Mutating a helical minibinder against a bacterial cupin domain protein

The target, a bacterial cupin domain protein: MKVIDHAKQPLDTWRDGVMTRMRVSATVGARQLCIFEQYCDPGLGAPVHLHAVEEVLEIIAGTAEITVHDATVTVGADQSVLIPAGARHSFRNVGRDILHVRATLAAPIFEASYADRNEIARRYVPDEA

The starting design, a 63-residue minibinder: SLEEALEILKNALEQFARNAKNMIEDHIERGGTAESLPELIEDIGAVLPNTLSIAKYQIKMLR

Computed backbone of the complex, before any changes:
Amino acid sequence: MKVIDHAKQPLDTWRDGVMTRMRVSATVGARQLCIFEQYCDPGLGAPVHLHAVEEVLEIIAGTAEITVHDATVTVGADQSVLIPAGARHSFRNVGRDILHVRATLAAPIFEASYADRNEIARRYVPDEA
Amino acid sequence: SLEEALEILKNALEQFARNAKNMIEDHIERGGTAESLPELIEDIGAVLPNTLSIAKYQIKMLR
């Protein structure tokens, strides 16, 4: 059993106006999943991408427009979107306040494929000793 | 062990095959056409490196 103190975890900038905290991942010894949160300024979020694994994107606060393939929905607090493995998706903050989302991936690290090759496709991969 | 590492890799490839099949079936269910097939093939191709990256990490965790 491992207790994780989230208050001590860093808030990292992934993109301008998008801050991320990795809450559970390989960096704290997870082997099968990761959970991270993002805080997105109005109009910002994630460009189109896909993961090799299933994702749940939960809205904690604010309002998001989420697109999966050709389907677009607007979701708010206490709603989640289940995104199949390999499905292209994107999201953006369509509200006036900070969008707070929590993402769960069925992998111990963040892995993505982006259309924009400048995006960082692998994150929170621990260096082995 | 080598046996454990190869089992992780084998399971990763099996997962890839299942996910690729599901992506193909979903494409058909969503009304996909021959014109959209190149995009599907590209997306299936993008899943494999991500699958292997996850497996590579999981193999490192055996140490």

The site lay in the target's loops. The binder's first helix met target Ala52, His69, Ala85 and Gly86. Its second helix ran from target Arg88, past Ala52, Glu111 and Arg122, to a largely nonpolar patch formed by Ala107, Pro108, Ile109 and Val125. All structures and binding effects described here were computed, and none was checked by experiment. Each mutant was made from, and compared with, the best design up to that point, called the parent sequence. Mutations always refer to the binder.

1. Glu39Arg reversed the charge of a second-helix residue that lay against target Arg88 and formed a salt bridge with it. The mutation was expected to make little difference, and the parent sequence stayed. Arg39 still touched Arg88 despite their like charges, so this salt bridge seemed dispensable, perhaps because binder Asp43 also paired with that arginine.

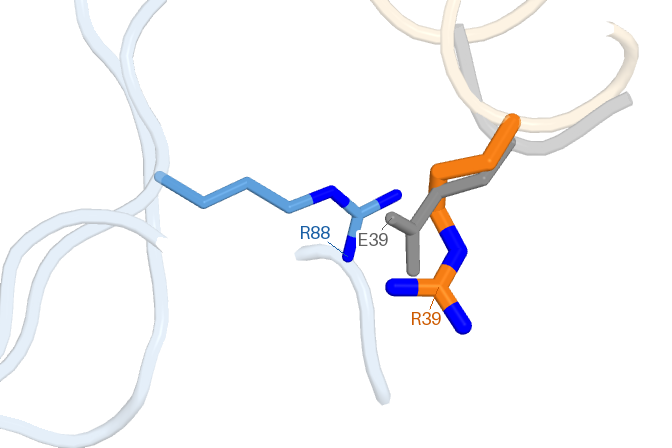
Glu39Arg beside target Arg88, with the old side chain in gray, the new one in orange and target residues in blue. Throughout, dashed lines are the polar contacts of just the one model drawn; the text goes by what most predictions agree on, which may be fewer bonds.

2. Val47Ala trimmed a second-helix side chain that rested on target Ala52. Predicted binding was essentially unchanged, and the mutation was not kept. Alanine still reached Ala52, suggesting that a small side chain sufficed here.

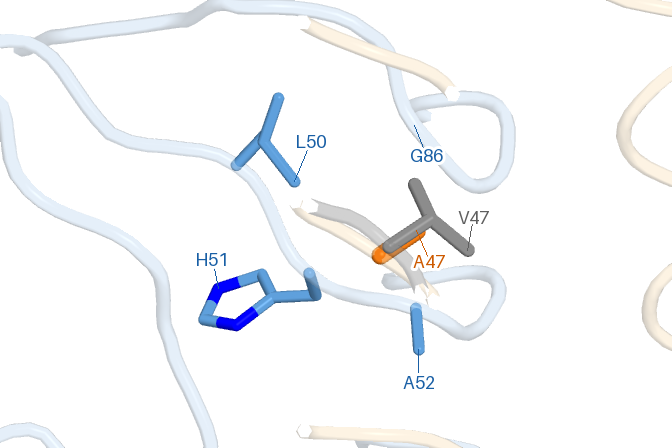
Val47Ala with target Leu50, His51, Ala52 and Gly86.

3. Val47Ile/Ser53Asp altered the same valine and a serine hydrogen-bonded to target Arg122. The pair was expected to help, and this mutant became the parent sequence. Ile47 stayed on Ala52, Asp53 made a salt bridge with Arg122, and binder Asn50 also settled against that arginine. Charge pairing was a plausible source of the gain, although neither mutation was tested alone.

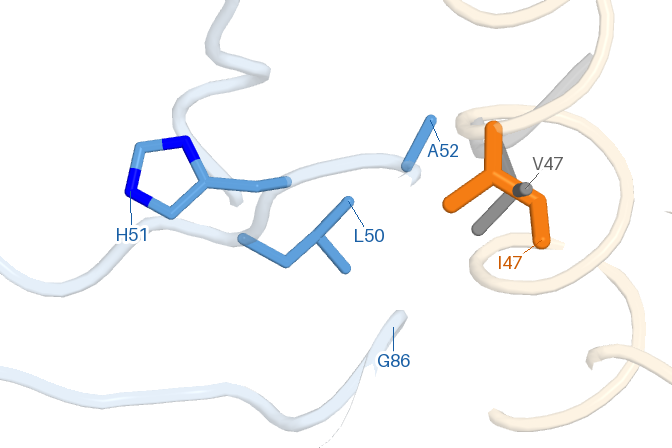
Val47Ile with target Leu50, His51, Ala52 and Gly86.

4. Asn50Ser shortened a second-helix residue that hydrogen-bonded to target Glu111, Ser113 and Arg122. It was expected neither to help nor to hurt appreciably, so Asn50 stayed. The serine hydroxyl kept the bonds to Glu111 and Arg122, which suggested that the lost bond to Ser113 mattered little.

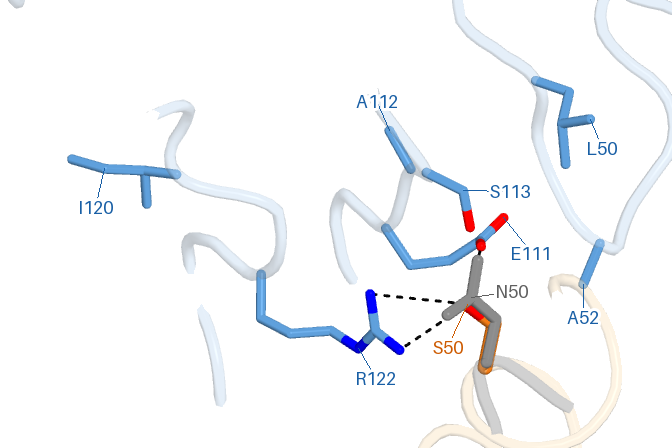
Asn50Ser among target residues including Glu111, Ser113 and Arg122.

5. Asn50Ala/Gln58Trp replaced that asparagine and a glutamine that touched target Pro108 and hydrogen-bonded to the backbone of target Arg31. This mutant was expected to hurt binding and was dropped. Trp58 preserved both contacts, but Ala50 only touched Glu111 and made no hydrogen bonds. Binder Tyr57 traded target Ile109 and Val125 for Ala26 and Pro108, while binder Ile54 lost target Glu111. Either the missing polar bonds or the rearranged packing could have been responsible.

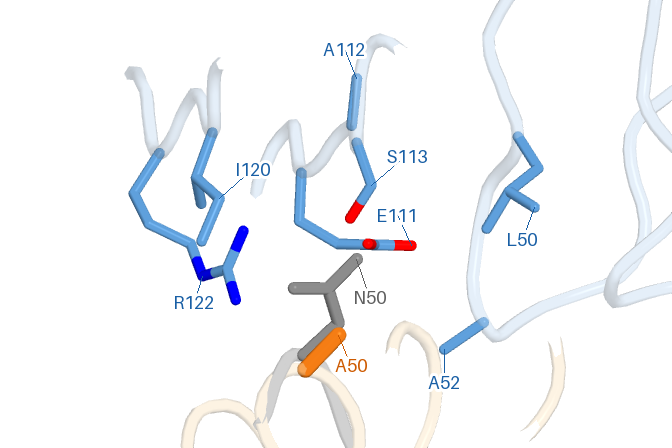
Asn50Ala among target residues including Glu111, Ser113 and Arg122.

6. Asp26His/Ile47Trp changed a first-helix aspartate hydrogen-bonded to target His69, along with the isoleucine on target Ala52. The combination was expected to hurt greatly and was discarded. No reliable bound arrangement emerged, so new contacts could not be assigned. Tryptophan may have been too large for the space beside Ala52, but His26 could also have contributed.

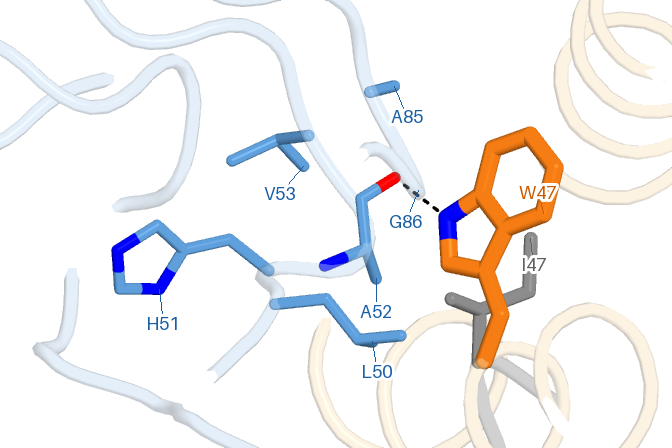
Ile47Trp with target Leu50, His51, Ala52, Val53, Ala85 and Gly86.

7. Met23Ser removed a long first-helix side chain that lay over target Gly86. The mutation was expected to hurt, and methionine was retained. Serine merely grazed target Ala85. Glycine has no side chain to offer a partner, so the binder probably needed methionine's reach to cover this surface.

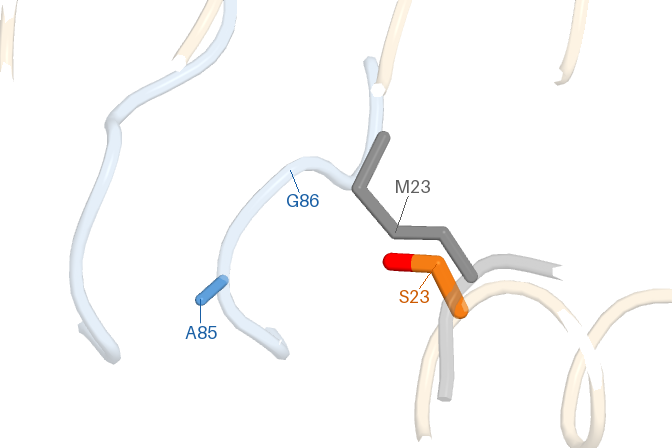
Met23Ser with target Ala85 and Gly86.

8. Pro49Glu replaced a second-helix proline that made only glancing contact with target Arg122. This one was expected to help and entered the parent sequence. Glu49 was just as marginal a partner for Arg122, so direct contacts did not explain the gain. Removing a proline may have steadied the helix, or the added negative charge may have attracted the arginine from a distance.

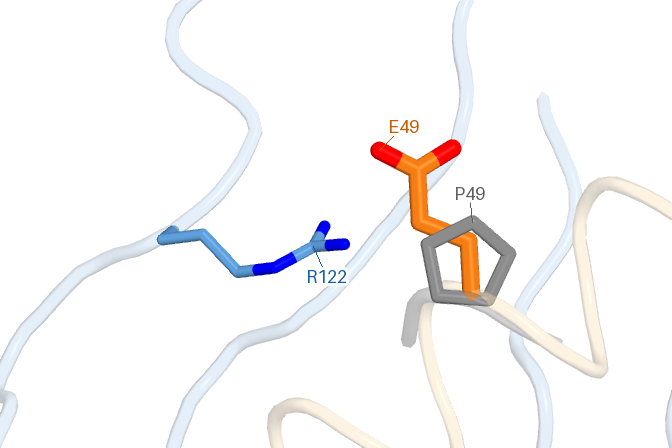
Pro49Glu near target Arg122.

9. Glu39Tyr/Ile47Tyr put aromatic rings in place of the glutamate paired with target Arg88 and the isoleucine on target Ala52. The mutant was expected to hurt binding severely and was set aside. Its placement on the target was too uncertain to interpret. Since position 39 had tolerated even a charge reversal, bulk at position 47 was the likelier cause.

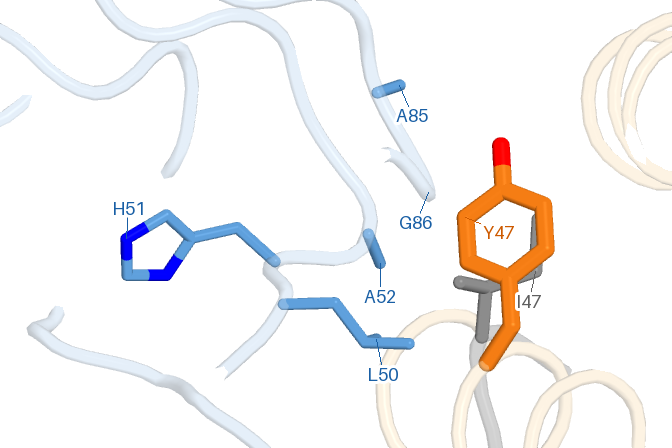
Ile47Tyr with target Leu50, His51, Ala52, Ala85 and Gly86.

10. Glu39Lys/Ile47Phe revisited those two residues, the partners of target Arg88 and Ala52. Together the mutations were expected to hurt a great deal, and neither was kept. Lys39 put a positive charge against Arg88, while Phe47 spread over target His51, Ala52, Ala85 and Gly86. Binder Asn19 lost its hydrogen bond to the Ala52 backbone and its contact with Ala85. Binder Asn50 lost its bond to target Ser113, although binder Lys60 gained a salt bridge to target Glu128. The ring appeared to crowd out Asn19, illustrating how one residue's extra contacts can come at a neighbor's expense.

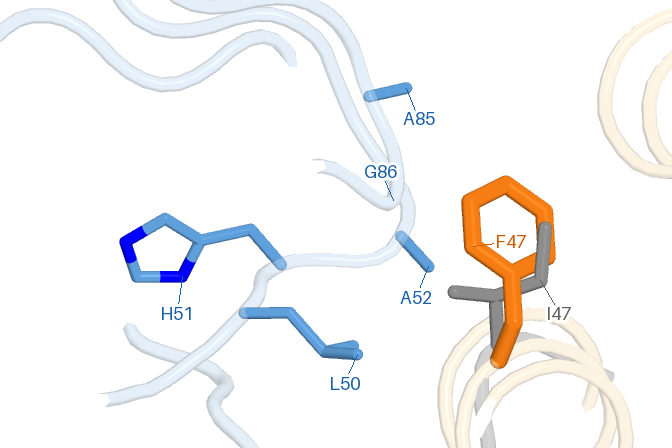
Ile47Phe with target Leu50, His51, Ala52, Ala85 and Gly86.

11. Asp53Glu/Tyr57Pro lengthened the acid paired with target Arg122 and replaced a second-helix tyrosine lying across target Ile109, Val125 and Pro126. The pair was expected to hurt, leaving the parent sequence in place. Glu53 touched Arg122 without a salt bridge, and Pro57 no longer reached Val125. Binder Met61 lost target Pro126, while binder Ile54 picked up target Pro108. Lost charge pairing, reduced packing and proline's tendency to distort helices were all possible causes.

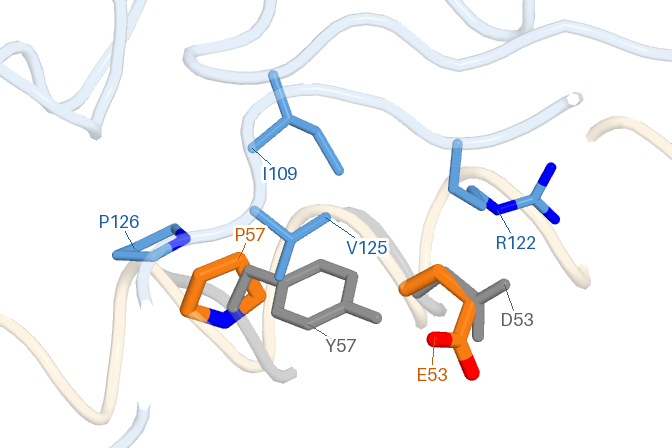
Tyr57Pro and Asp53Glu with target Ile109, Arg122, Val125 and Pro126.

12. Tyr57Ile/Gln58Tyr changed the same tyrosine and the adjacent glutamine, which contacted target Arg31 and Pro108. These mutations were expected to hurt markedly and were rejected. Tyr58 maintained the glutamine's contacts, but Ile57 reached only target Ile109, and binder Met61 lost target Gly29 and Pro126. Isoleucine was probably too short to span the patch, though the added bulk at position 58 could not be ruled out.

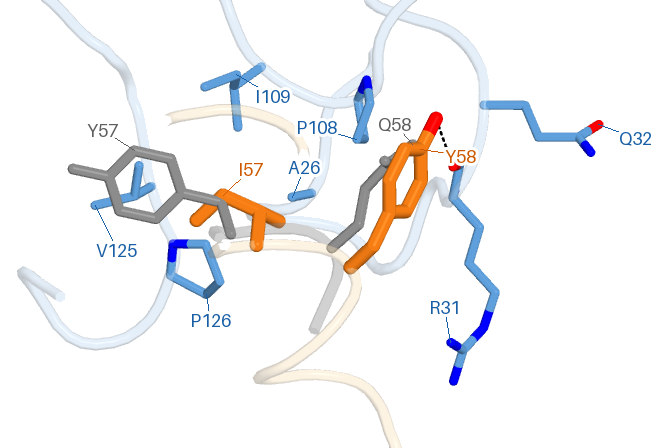
Tyr57Ile and Gln58Tyr among target residues including Arg31, Pro108, Ile109, Val125 and Pro126.

13. Asp26His/Ile54Arg replaced an aspartate that now only brushed target His69 and a second-helix isoleucine seated against target Ala107 and Glu111. The mutant was expected to hurt substantially, and the parent sequence stood. His26 found no consistent partner. Arg54 lay against target Val53, Ala107 and Pro108 and formed no salt bridge with Glu111. An unpaired charge in nonpolar surroundings was probably costly, although this mutant, like the sixth, also carried His26.

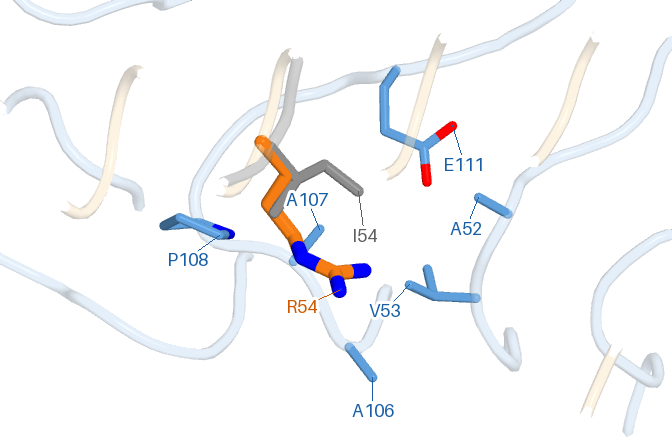
Ile54Arg among target residues including Val53, Ala107, Pro108 and Glu111.

14. Ile47Val/Lys60Arg restored the original residue facing target Ala52 and replaced a lysine near the binder's C-terminus that scarcely met target Asp127. The pair was expected to help and was adopted as the parent sequence. Val47 kept the Ala52 contact. Arg60 hydrogen-bonded to the backbone of target Pro126 and lay against Pro126 and Glu128, while binder Asn50 lost its bond to target Ser113. Arginine's longer reach and additional hydrogen-bond donors offered a plausible explanation, but its effect was not separated from that of Val47.

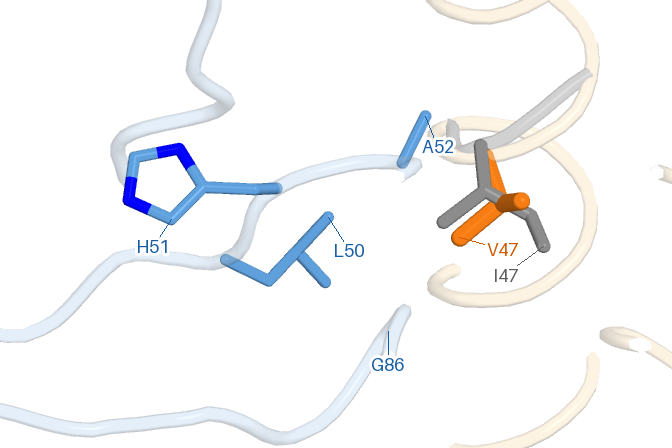
Ile47Val with target Leu50, His51, Ala52 and Gly86.

15. Asn19Leu exchanged a first-helix residue that touched target Ala85 and hydrogen-bonded to the backbone of target Ala52. The swap was expected to hurt, so asparagine remained. Leucine touched both alanines but could not form the hydrogen bond. With the two side chains similar in size, the loss of that bond was the likely reason.

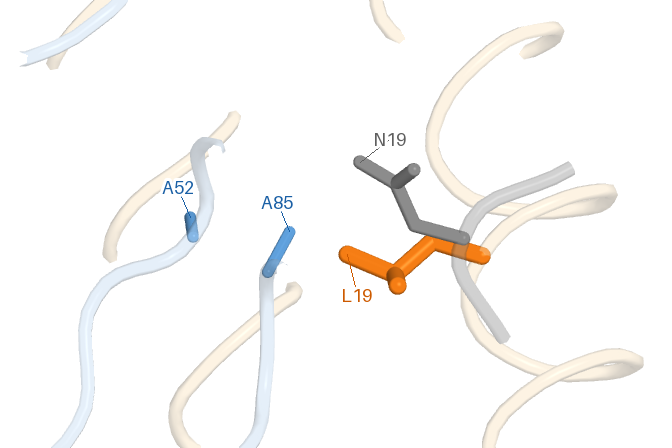
Asn19Leu with target Ala52 and Ala85.

16. Ile54Asn/Tyr57Thr replaced the isoleucine on target Ala107 and Glu111 and the tyrosine on target Ile109, Val125 and Pro126. The combination was expected to hurt heavily and was not kept. Asn54 touched only target Pro108, and Thr57 only Pro126. Binder Gln58 and Arg60 also lost their packing against Pro108 and Pro126, respectively. The two small polar residues probably left this nonpolar patch poorly covered.

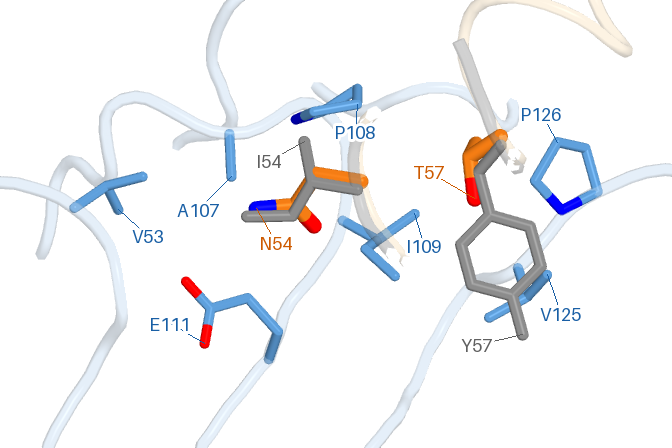
Ile54Asn and Tyr57Thr among target residues including Ala107, Pro108, Ile109, Val125 and Pro126.

The best design was the fourteenth mutant, which differed from the start by Pro49Glu/Ser53Asp/Lys60Arg. It was predicted to bind far better than the starting design, with a confidently modeled interface.

The final sequence: SLEEALEILKNALEQFARNAKNMIEDHIERGGTAESLPELIEDIGAVLENTLDIAKYQIRMLR

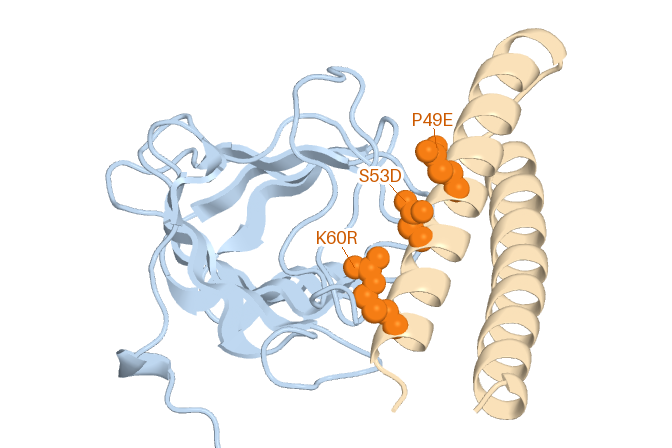
The final complex, with the target in pale blue, the binder in pale orange and the side chains that differ from the start as orange spheres.

On the binder's first helix, the predictions favored Asn19 for its hydrogen bond to the target Ala52 backbone, and the long Met23 to cover target Gly86. On the second helix, they favored a compact aliphatic residue at position 47, a polar one at position 50 to bond with target Glu111 and Arg122, and Glu49 and Asp53 near that arginine. Toward the C-terminus, the preferred design covered the target's nonpolar patch with Ile54 and the broad ring of Tyr57, and used Gln58 and Arg60 to hydrogen-bond to the target backbone. Position 39 appeared tolerant of a change in charge.

The predictions argued against leucine at position 19, serine at 23 and proline at 49. They also disfavored mutants with an aromatic ring at 47, a charged or polar residue at 54, a smaller residue at 57, a bulky ring at 58 or histidine at 26, although that evidence came entirely from paired mutations.